The starting design is a nanobody that sits against coenzyme PQQ synthesis protein D (PqqD) from Bacillota, holding it mainly through CDR3. Every complex described here is a computed model, and every outcome is a prediction rather than a measurement.

Target sequence: MKIKNGFAKRKIADSNIVVPVGRATNDFNGMITLNDSGSFFWDCLTHETTIDKVVEKVISEYDIDTETAKRDIEKFIKMLEDNNLLEK

Starting nanobody: EVQLVESGGGVVQPGGSLRLSCAASGFTISSYSMYWYRQAAGIERELIASIDKGGTILYADSVKGRFTISRDNSENTMYLQMNSLRAEDTGLYYCVKGTAVPYFGATVLDIDHWGQGTLVTVSS

Modelled complex:
Amino acid sequence: MKIKNGFAKRKIADSNIVVPVGRATNDFNGMITLNDSGSFFWDCLTHETTIDKVVEKVISEYDIDTETAKRDIEKFIKMLEDNNLLEK
Amino acid sequence: EVQLVESGGGVVQPGGSLRLSCAASGFTISSYSMYWYRQAAGIERELIASIDKGGTILYADSVKGRFTISRDNSENTMYLQMNSLRAEDTGLYYCVKGTAVPYFGATVLDIDHWGQGTLVTVSS
């Protein structure tokens, strides 16, 4: 799975903002605000990957257990699915 | 029914100022994310300023320091004060209503409604 092409992440002030660029502007006319966790998950999902690989990255960078990381990643993936941002 | 009515556009010389208004009806502006977009001829619409329901304000780099977004909740009206106007600021200015949908790690801002636009022309 990975995030579809055509979205740029920019840091504006203290926020990470995702906006559509190019042709994606016609398909998604809004923006996404990411906190630090969301920004990390976003970056992990910009290339083809799996939930298990993302979990490995999360537990190597943060002091949280595998089950918490998996639950949090699945909740973030729901955002991607609900907004048609995900290639499966 | 949601309505957004922009006003305050006009012709102004470079370096001049204009104040745009967006009168909202059918909803309370303080409960939603509100936006100003502009569209120059032959160019896609550009986000220039936003104010969320918590009062957090963002500006595009192209207008930062020159434009000020605000709202008057008692009048249910949003404003854009535009100073030091340049020829490149010419375009149709749209008032926009969004709905914030929270998720883990993210908030998605869906655009619900666009106004009809008010024209700003900056020319000498």
């Amino acid at each position: 799975m990975k995030i579809k092409n055509g979205f740029a992440k920019r840091k504006i002030a203290d926020s990470n903002i995702v906006v559509p660029v190019g042709r994606a502007t016609n398909d998604f006319n809004g923006m996404i605000t990411l906190n630090d966790s969301g920004s990390f998950f976003w970056d992990c999902l910009t290339h083809e990957t799996t939930i298990d690989k993302v979990v490995e990255k999360v537990i190597s960078e943060y002091d949280i257990d595998t089950e918490t990381a998996k639950r949090d990643i699945e909740k973030f993936i729901k955002m991607l699915e609900d907004n048609n941002l995900l290639e499966k | 029914e949601v309505q957004l009515v922009e006003s305050g556009g006009g012709v102004v010389q470079p370096g001049g100022s204009l104040r745009l208004s967006c009168a909202a009806s059918g909803f309370t502006i303080s409960s939603y994310s509100m936006y100003w977009y502009r569209q120059a001829a032959g160019i896609e619409r550009e986000l220039i300023a936003s104010i969320d329901k918590g009062g957090t304000i963002l500006y595009a780099d192209s207008v930062k320091g020159r434009f000020t977004i605000s709202r008057d909740n008692s009048e249910n009206t949003m404003y854009l004060q535009m100073n030091s106007l340049r020829a490149e600021d010419t375009g149709l200015y749209y008032c926009v209503k969004g709905t914030a949908v929270p998720y883990f790690g993210a908030t998605v801002l869906d655009i619900d409604h666009w106004g009809q636009g008010t024209l700003v022309t900056v020319s000498s």

Residues are numbered sequentially along each chain, not by an antibody scheme. CDR3 runs alongside a target strand, with binder Gly105, Thr107 and Leu109 making main-chain hydrogen bonds to target Asn35, Thr33 and Met31. Binder Tyr103, Phe104, Ala106 and Val108 rest against the neighbouring helices, while Ile111 and Trp114 lie by target Asn29. Each mutant is compared with the template, meaning the best design so far.

Y103I gives a predicted loss. In the template, the tyrosine lies against target Met79 and Asp82 on a helix and hydrogen-bonds to the aspartate. Isoleucine has neither the ring nor the hydroxyl, which may be why the mutant cannot be placed reliably.

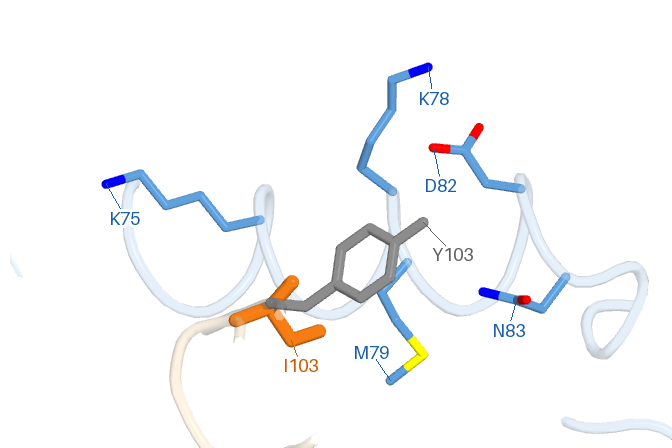
Y103I near target Met79 and Asp82, with the old side chain in gray, the new one in orange and target residues in blue. Here and below, any dashes link polar atoms that lie close in one sampled model; some don't hold up in repeat predictions, and the text doesn't count them.

With G105I, the result is a predicted loss. The glycine pairs with the backbone of target Asn35, whereas the mutant has no dependable binding position. A side chain probably crowds this close approach of the main chains.

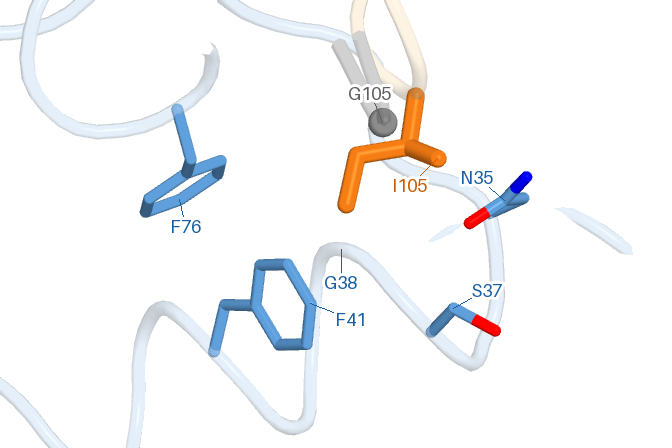
G105I beside target Asn35, Ser37, Gly38 and Phe41.

G105K brings a large predicted loss. Lysine is more flexible than isoleucine, but it still adds bulk, and now charge, where glycine meets target Asn35. The modelled complex is too uncertain to show new contacts, though both swaps suggest there is little room here.

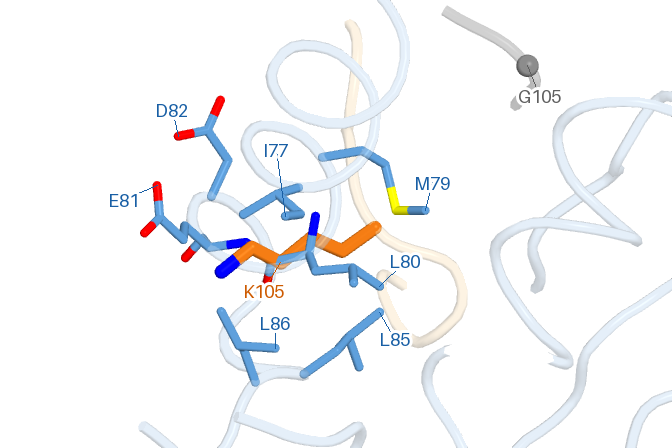
G105K laid onto the template's pose, with target Met79, Leu80 and Asp82 among the residues drawn.

Y103R comes out as a predicted loss. Arginine could in principle form a salt bridge with target Asp82, yet no convincing arrangement emerges. A complementary charge seems a poor substitute for a ring that covers target Met79 while bonding to the aspartate.

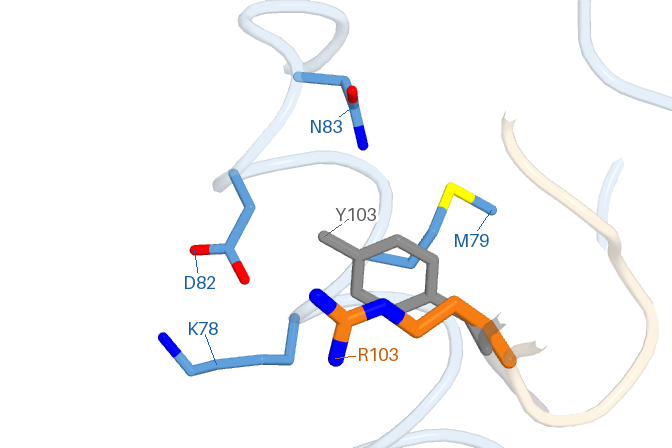
Y103R with target Lys78, Met79, Asp82 and Asn83.

I111F yields a predicted gain and becomes the template. Isoleucine touches target Asn29 and Gly30; phenylalanine keeps both and reaches Met31, whose sulfur-bearing side chain is a good partner for an aromatic ring. The main chain at 111 now hydrogen-bonds to Asn29, as does binder Trp114, so this end of CDR3 appears better seated.

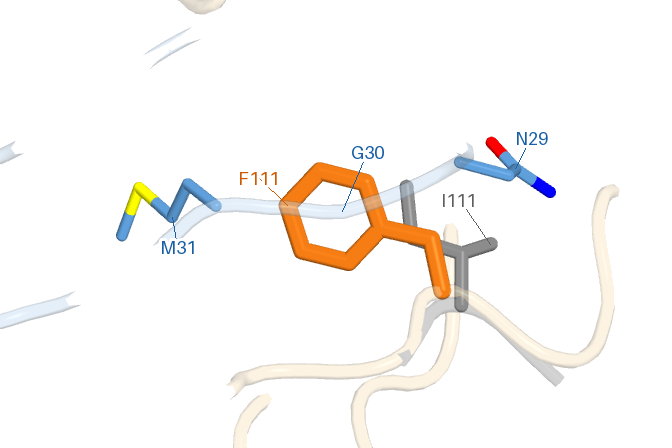
I111F against target Asn29, Gly30 and Met31.

For F104G, a loss is predicted. The binder's phenylalanine lies across target Phe41, Asp72 and Lys75, and glycine keeps no lasting contact with them. Uncovering that helical surface is the likely cost, perhaps along with a floppier loop.

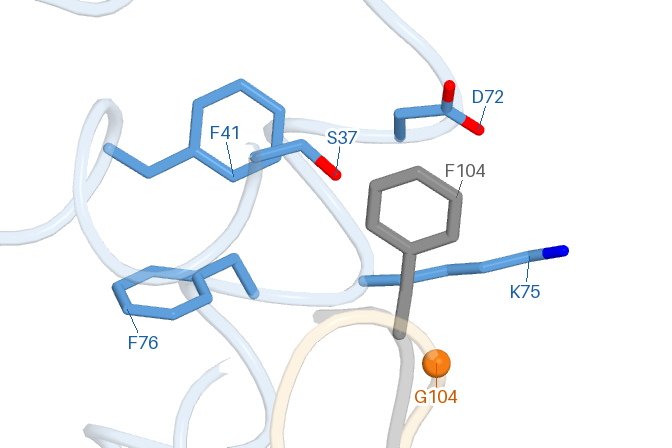
F104G near target Phe41, Asp72 and Lys75.

F111L leads to a predicted loss. Leucine keeps the main-chain bonds to target Asn29, but its packing shrinks to Gly30, and binder Trp114 gives up its bond to Asn29. Backbone pairing alone apparently does not account for the phenylalanine's advantage.

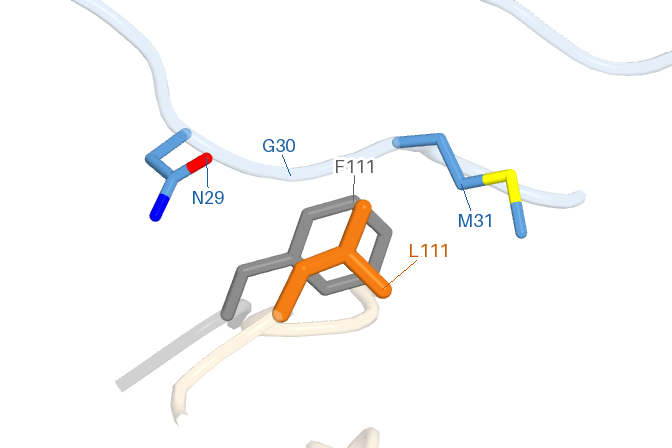
F111L beside target Asn29, Gly30 and Met31.

I57L, in CDR2, leaves the prediction essentially unchanged. Neither isomer has a persistent contact with the target, so a neutral result makes sense. The template keeps Ile57.

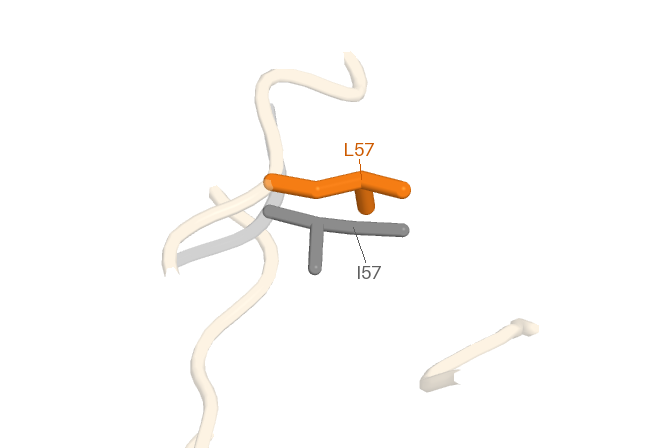
I57L, with no target residue near enough to be drawn.

F111P is predicted to be about level with the template. Proline still touches target Asn29 and Gly30 but loses Met31, and the bonds to Asn29 from this position and from Trp114 disappear. Elsewhere, binder Tyr37 bonds to the Asn29 backbone, and binder Glu44 and Leu58 meet target Arg23 and Ile17. These additions may offset the losses, but Phe111 stays.

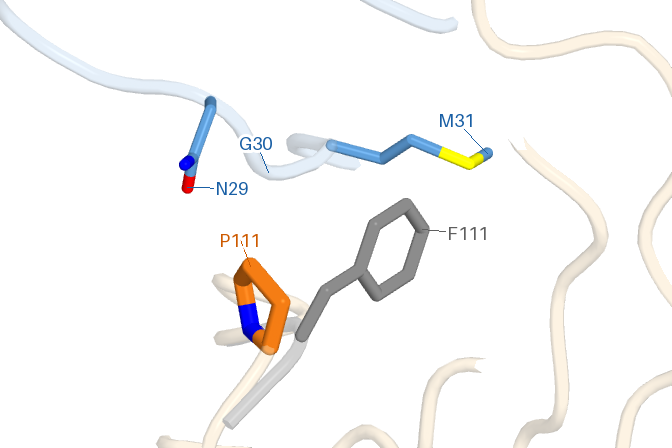
F111P with target Asn29, Gly30 and Met31.

F104V makes no appreciable predicted difference and is not carried forward. Valine loses target Phe41 while still leaning on Asp72 and Lys75. Set beside the glycine mutant, this suggests that the position needs some nonpolar bulk but can do without a ring.

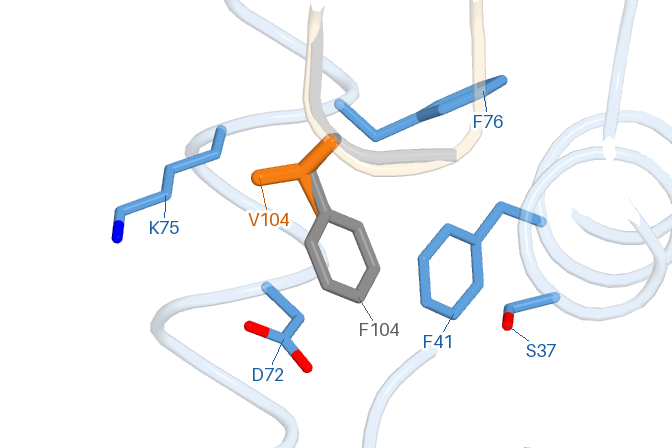
F104V near target Phe41, Asp72 and Lys75.

Y103I, now on the Phe111 template, produces a large predicted loss. Here the tyrosine touches target Lys78 as well as Met79 and Asp82, and still bonds to the aspartate. The isoleucine mutant again lacks a trustworthy pose, so the improvement at 111 does not seem to make the tyrosine dispensable.

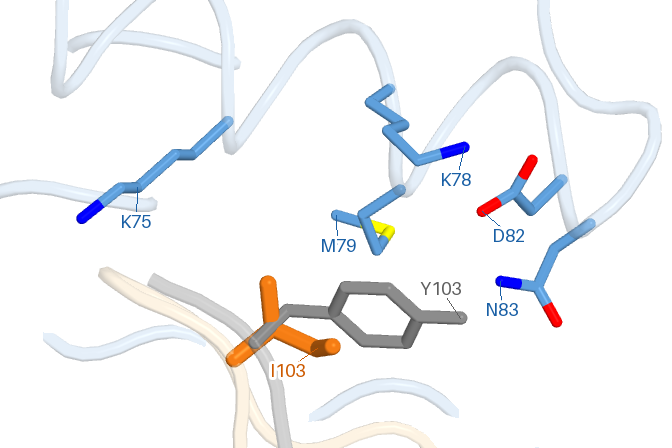
Y103I alongside target Lys78, Met79 and Asp82.

The prediction for Y103H is a loss. Histidine keeps contact with target Met79 but not with Lys78 or Asp82, and binder Ala106 also comes away from Met79. The smaller ring probably cannot span the distance that tyrosine covers to bond with the aspartate.

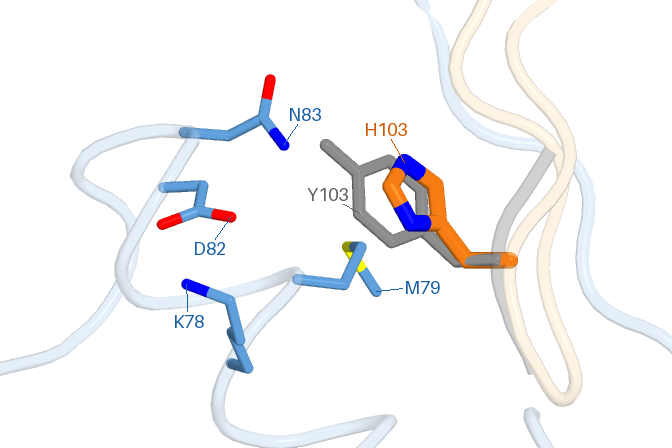
Y103H with target Lys78, Met79, Asp82 and Asn83.

V108N causes a large predicted loss. The valine nestles among target Phe28, Met79 and Asn83, and with asparagine the model cannot settle on an interface. The two are similar in size, so the likely trouble is a polar amide in a mostly greasy site.

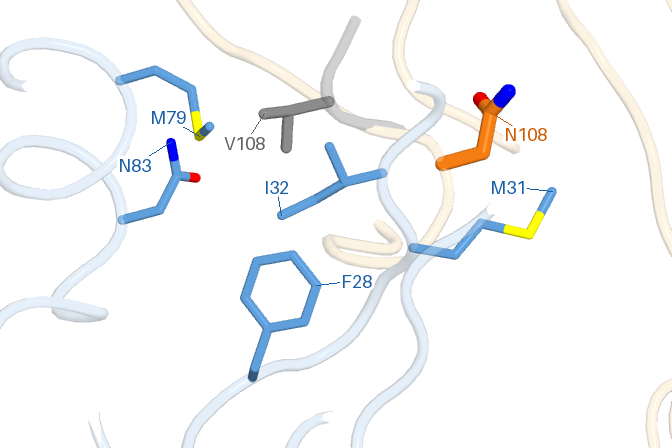
V108N laid onto the template's pose, near target Phe28, Ile32, Met79 and Asn83.

L109I gives a predicted gain and joins Phe111 in the template. Both residues pair with the backbone of target Met31 and lie against that residue, so the contacts do not explain the difference. One possibility is that β-branched isoleucine favors the extended conformation that strand pairing needs.

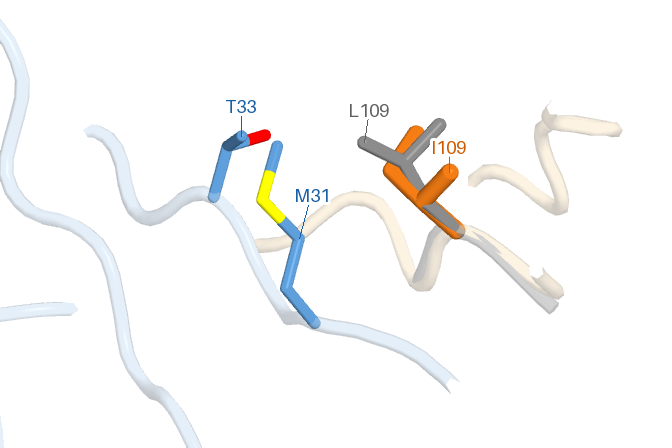
L109I beside target Met31 and Thr33.

Repeated on the Ile109 template, V108N is again a large predicted loss. Valine here touches target Met79 and Asn83, while the mutant has no credible placement. The apparent need for a nonpolar side chain persists with the new neighbour.

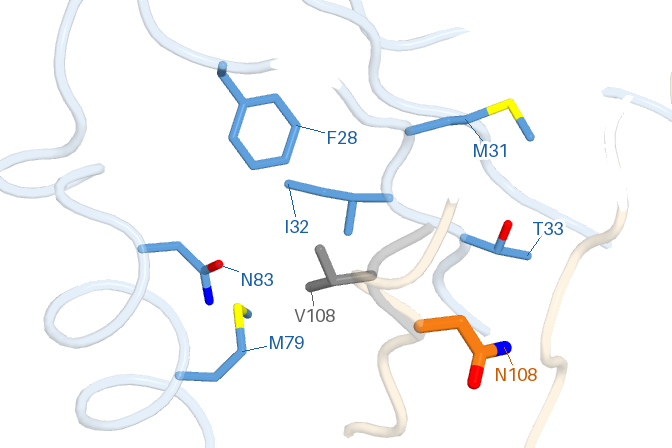
V108N among target Phe28, Ile32, Met79 and Asn83.

Y35I, in CDR1, delivers a large predicted gain and is carried into the template. Binder Tyr35 touches target Met31, whereas isoleucine has no stable contact with the target. The bond from Trp114 to target Asn29 also goes, as does a bond from the Phe111 backbone, although their main-chain pairing with Asn29 through Phe111 survives. The contacts do not account for the gain; conceivably the smaller residue lets CDR3 sit more comfortably against the body of the nanobody.

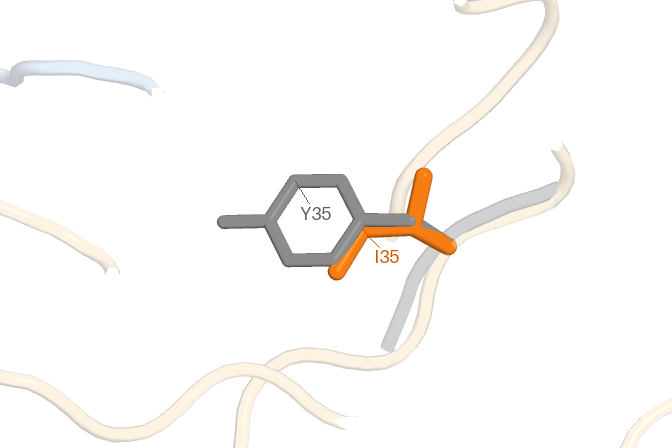
Y35I, with the old binder laid onto the new pose and no target residue close enough to draw.

F111Y results in a predicted loss. Tyrosine covers target Asn29, Gly30 and Met31 just as phenylalanine does, and its backbone adds a bond to Asn29. Binder Leu47 picks up Met31, and binder Glu44 trades packing against target Gly22 for a hydrogen bond to its backbone. None of this explains the loss, though partly burying the hydroxyl could carry a cost.

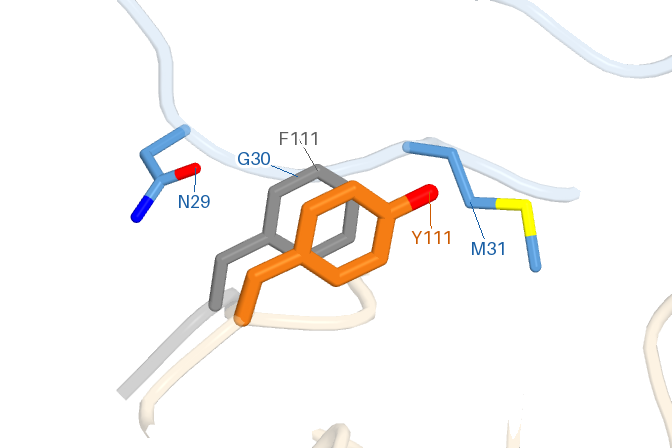
F111Y against target Asn29, Gly30 and Met31.

With A106V comes a large predicted loss. Alanine touches only target Met79, and valine extends to Leu34 and Phe76 as well. However, binder Tyr103 loses both its bond and its packing with target Asp82, and binder Phe104 leaves target Phe41. The extra bulk seems to wedge its neighbours away from the helices.

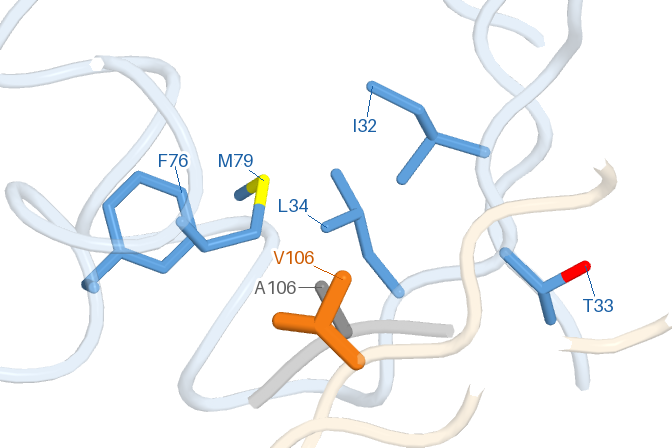
A106V near target Leu34, Phe76 and Met79.

A106L shows a predicted loss. Leucine exchanges the alanine's contact with target Met79 for Leu34 and Phe76, and the same Tyr103 and Phe104 contacts disappear. It may fare less badly than valine because it branches farther from the backbone, but alanine stays.

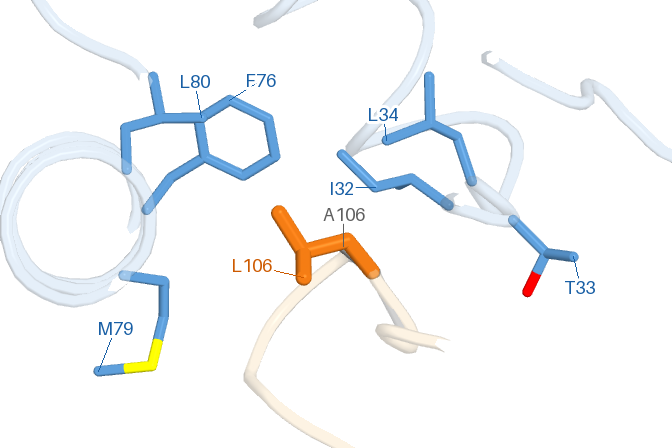
A106L with target Leu34, Phe76, Met79 and Leu80.

The best design of the series is Y35I+L109I+I111F, a large predicted gain over the start, with a confidently modelled interface.

Final nanobody: EVQLVESGGGVVQPGGSLRLSCAASGFTISSYSMIWYRQAAGIERELIASIDKGGTILYADSVKGRFTISRDNSENTMYLQMNSLRAEDTGLYYCVKGTAVPYFGATVIDFDHWGQGTLVTVSS

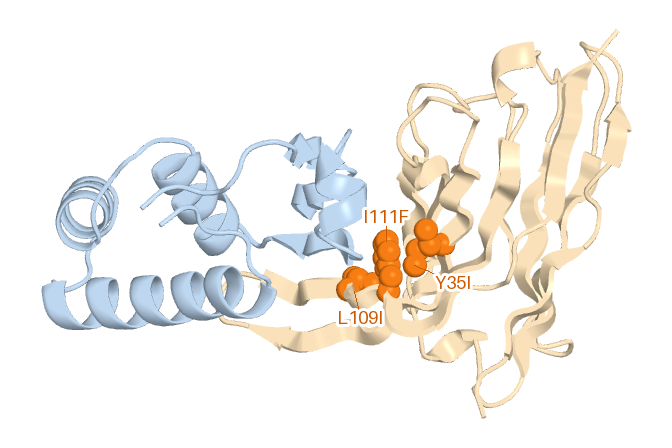
The whole final complex, with the target in pale blue, the binder in pale orange and the side chains that differ from the start as orange spheres.

Against PqqD, the predictions favor an extended CDR3 whose backbone at 105, 107, 109 and 111 pairs with target Asn35, Thr33, Met31 and Asn29. Around that core, framework Glu44 meets target Gly22 and Arg23, framework Arg45 bonds to target Thr25 and Asn29, and CDR2 Leu58 and Tyr59 reach target Ile17 and Arg10.

Facing the helices, the preferred binder residues are tyrosine at 103, to cover target Met79 and bond to Asp82, a nonpolar side chain such as phenylalanine or valine at 104, and valine at 108. Glycine at 105 and alanine at 106 appear to let the loop lie close. Isoleucine is favored over leucine at 109 and over tyrosine at binder position 35. Phenylalanine is favored at 111, where proline does about as well through different contacts.

The predictions argue against adding bulk at 105 or 106, removing the side chain at 104, putting a polar amide at 108, using isoleucine, leucine or tyrosine at 111, and replacing Tyr103, even with a residue whose charge complements the target.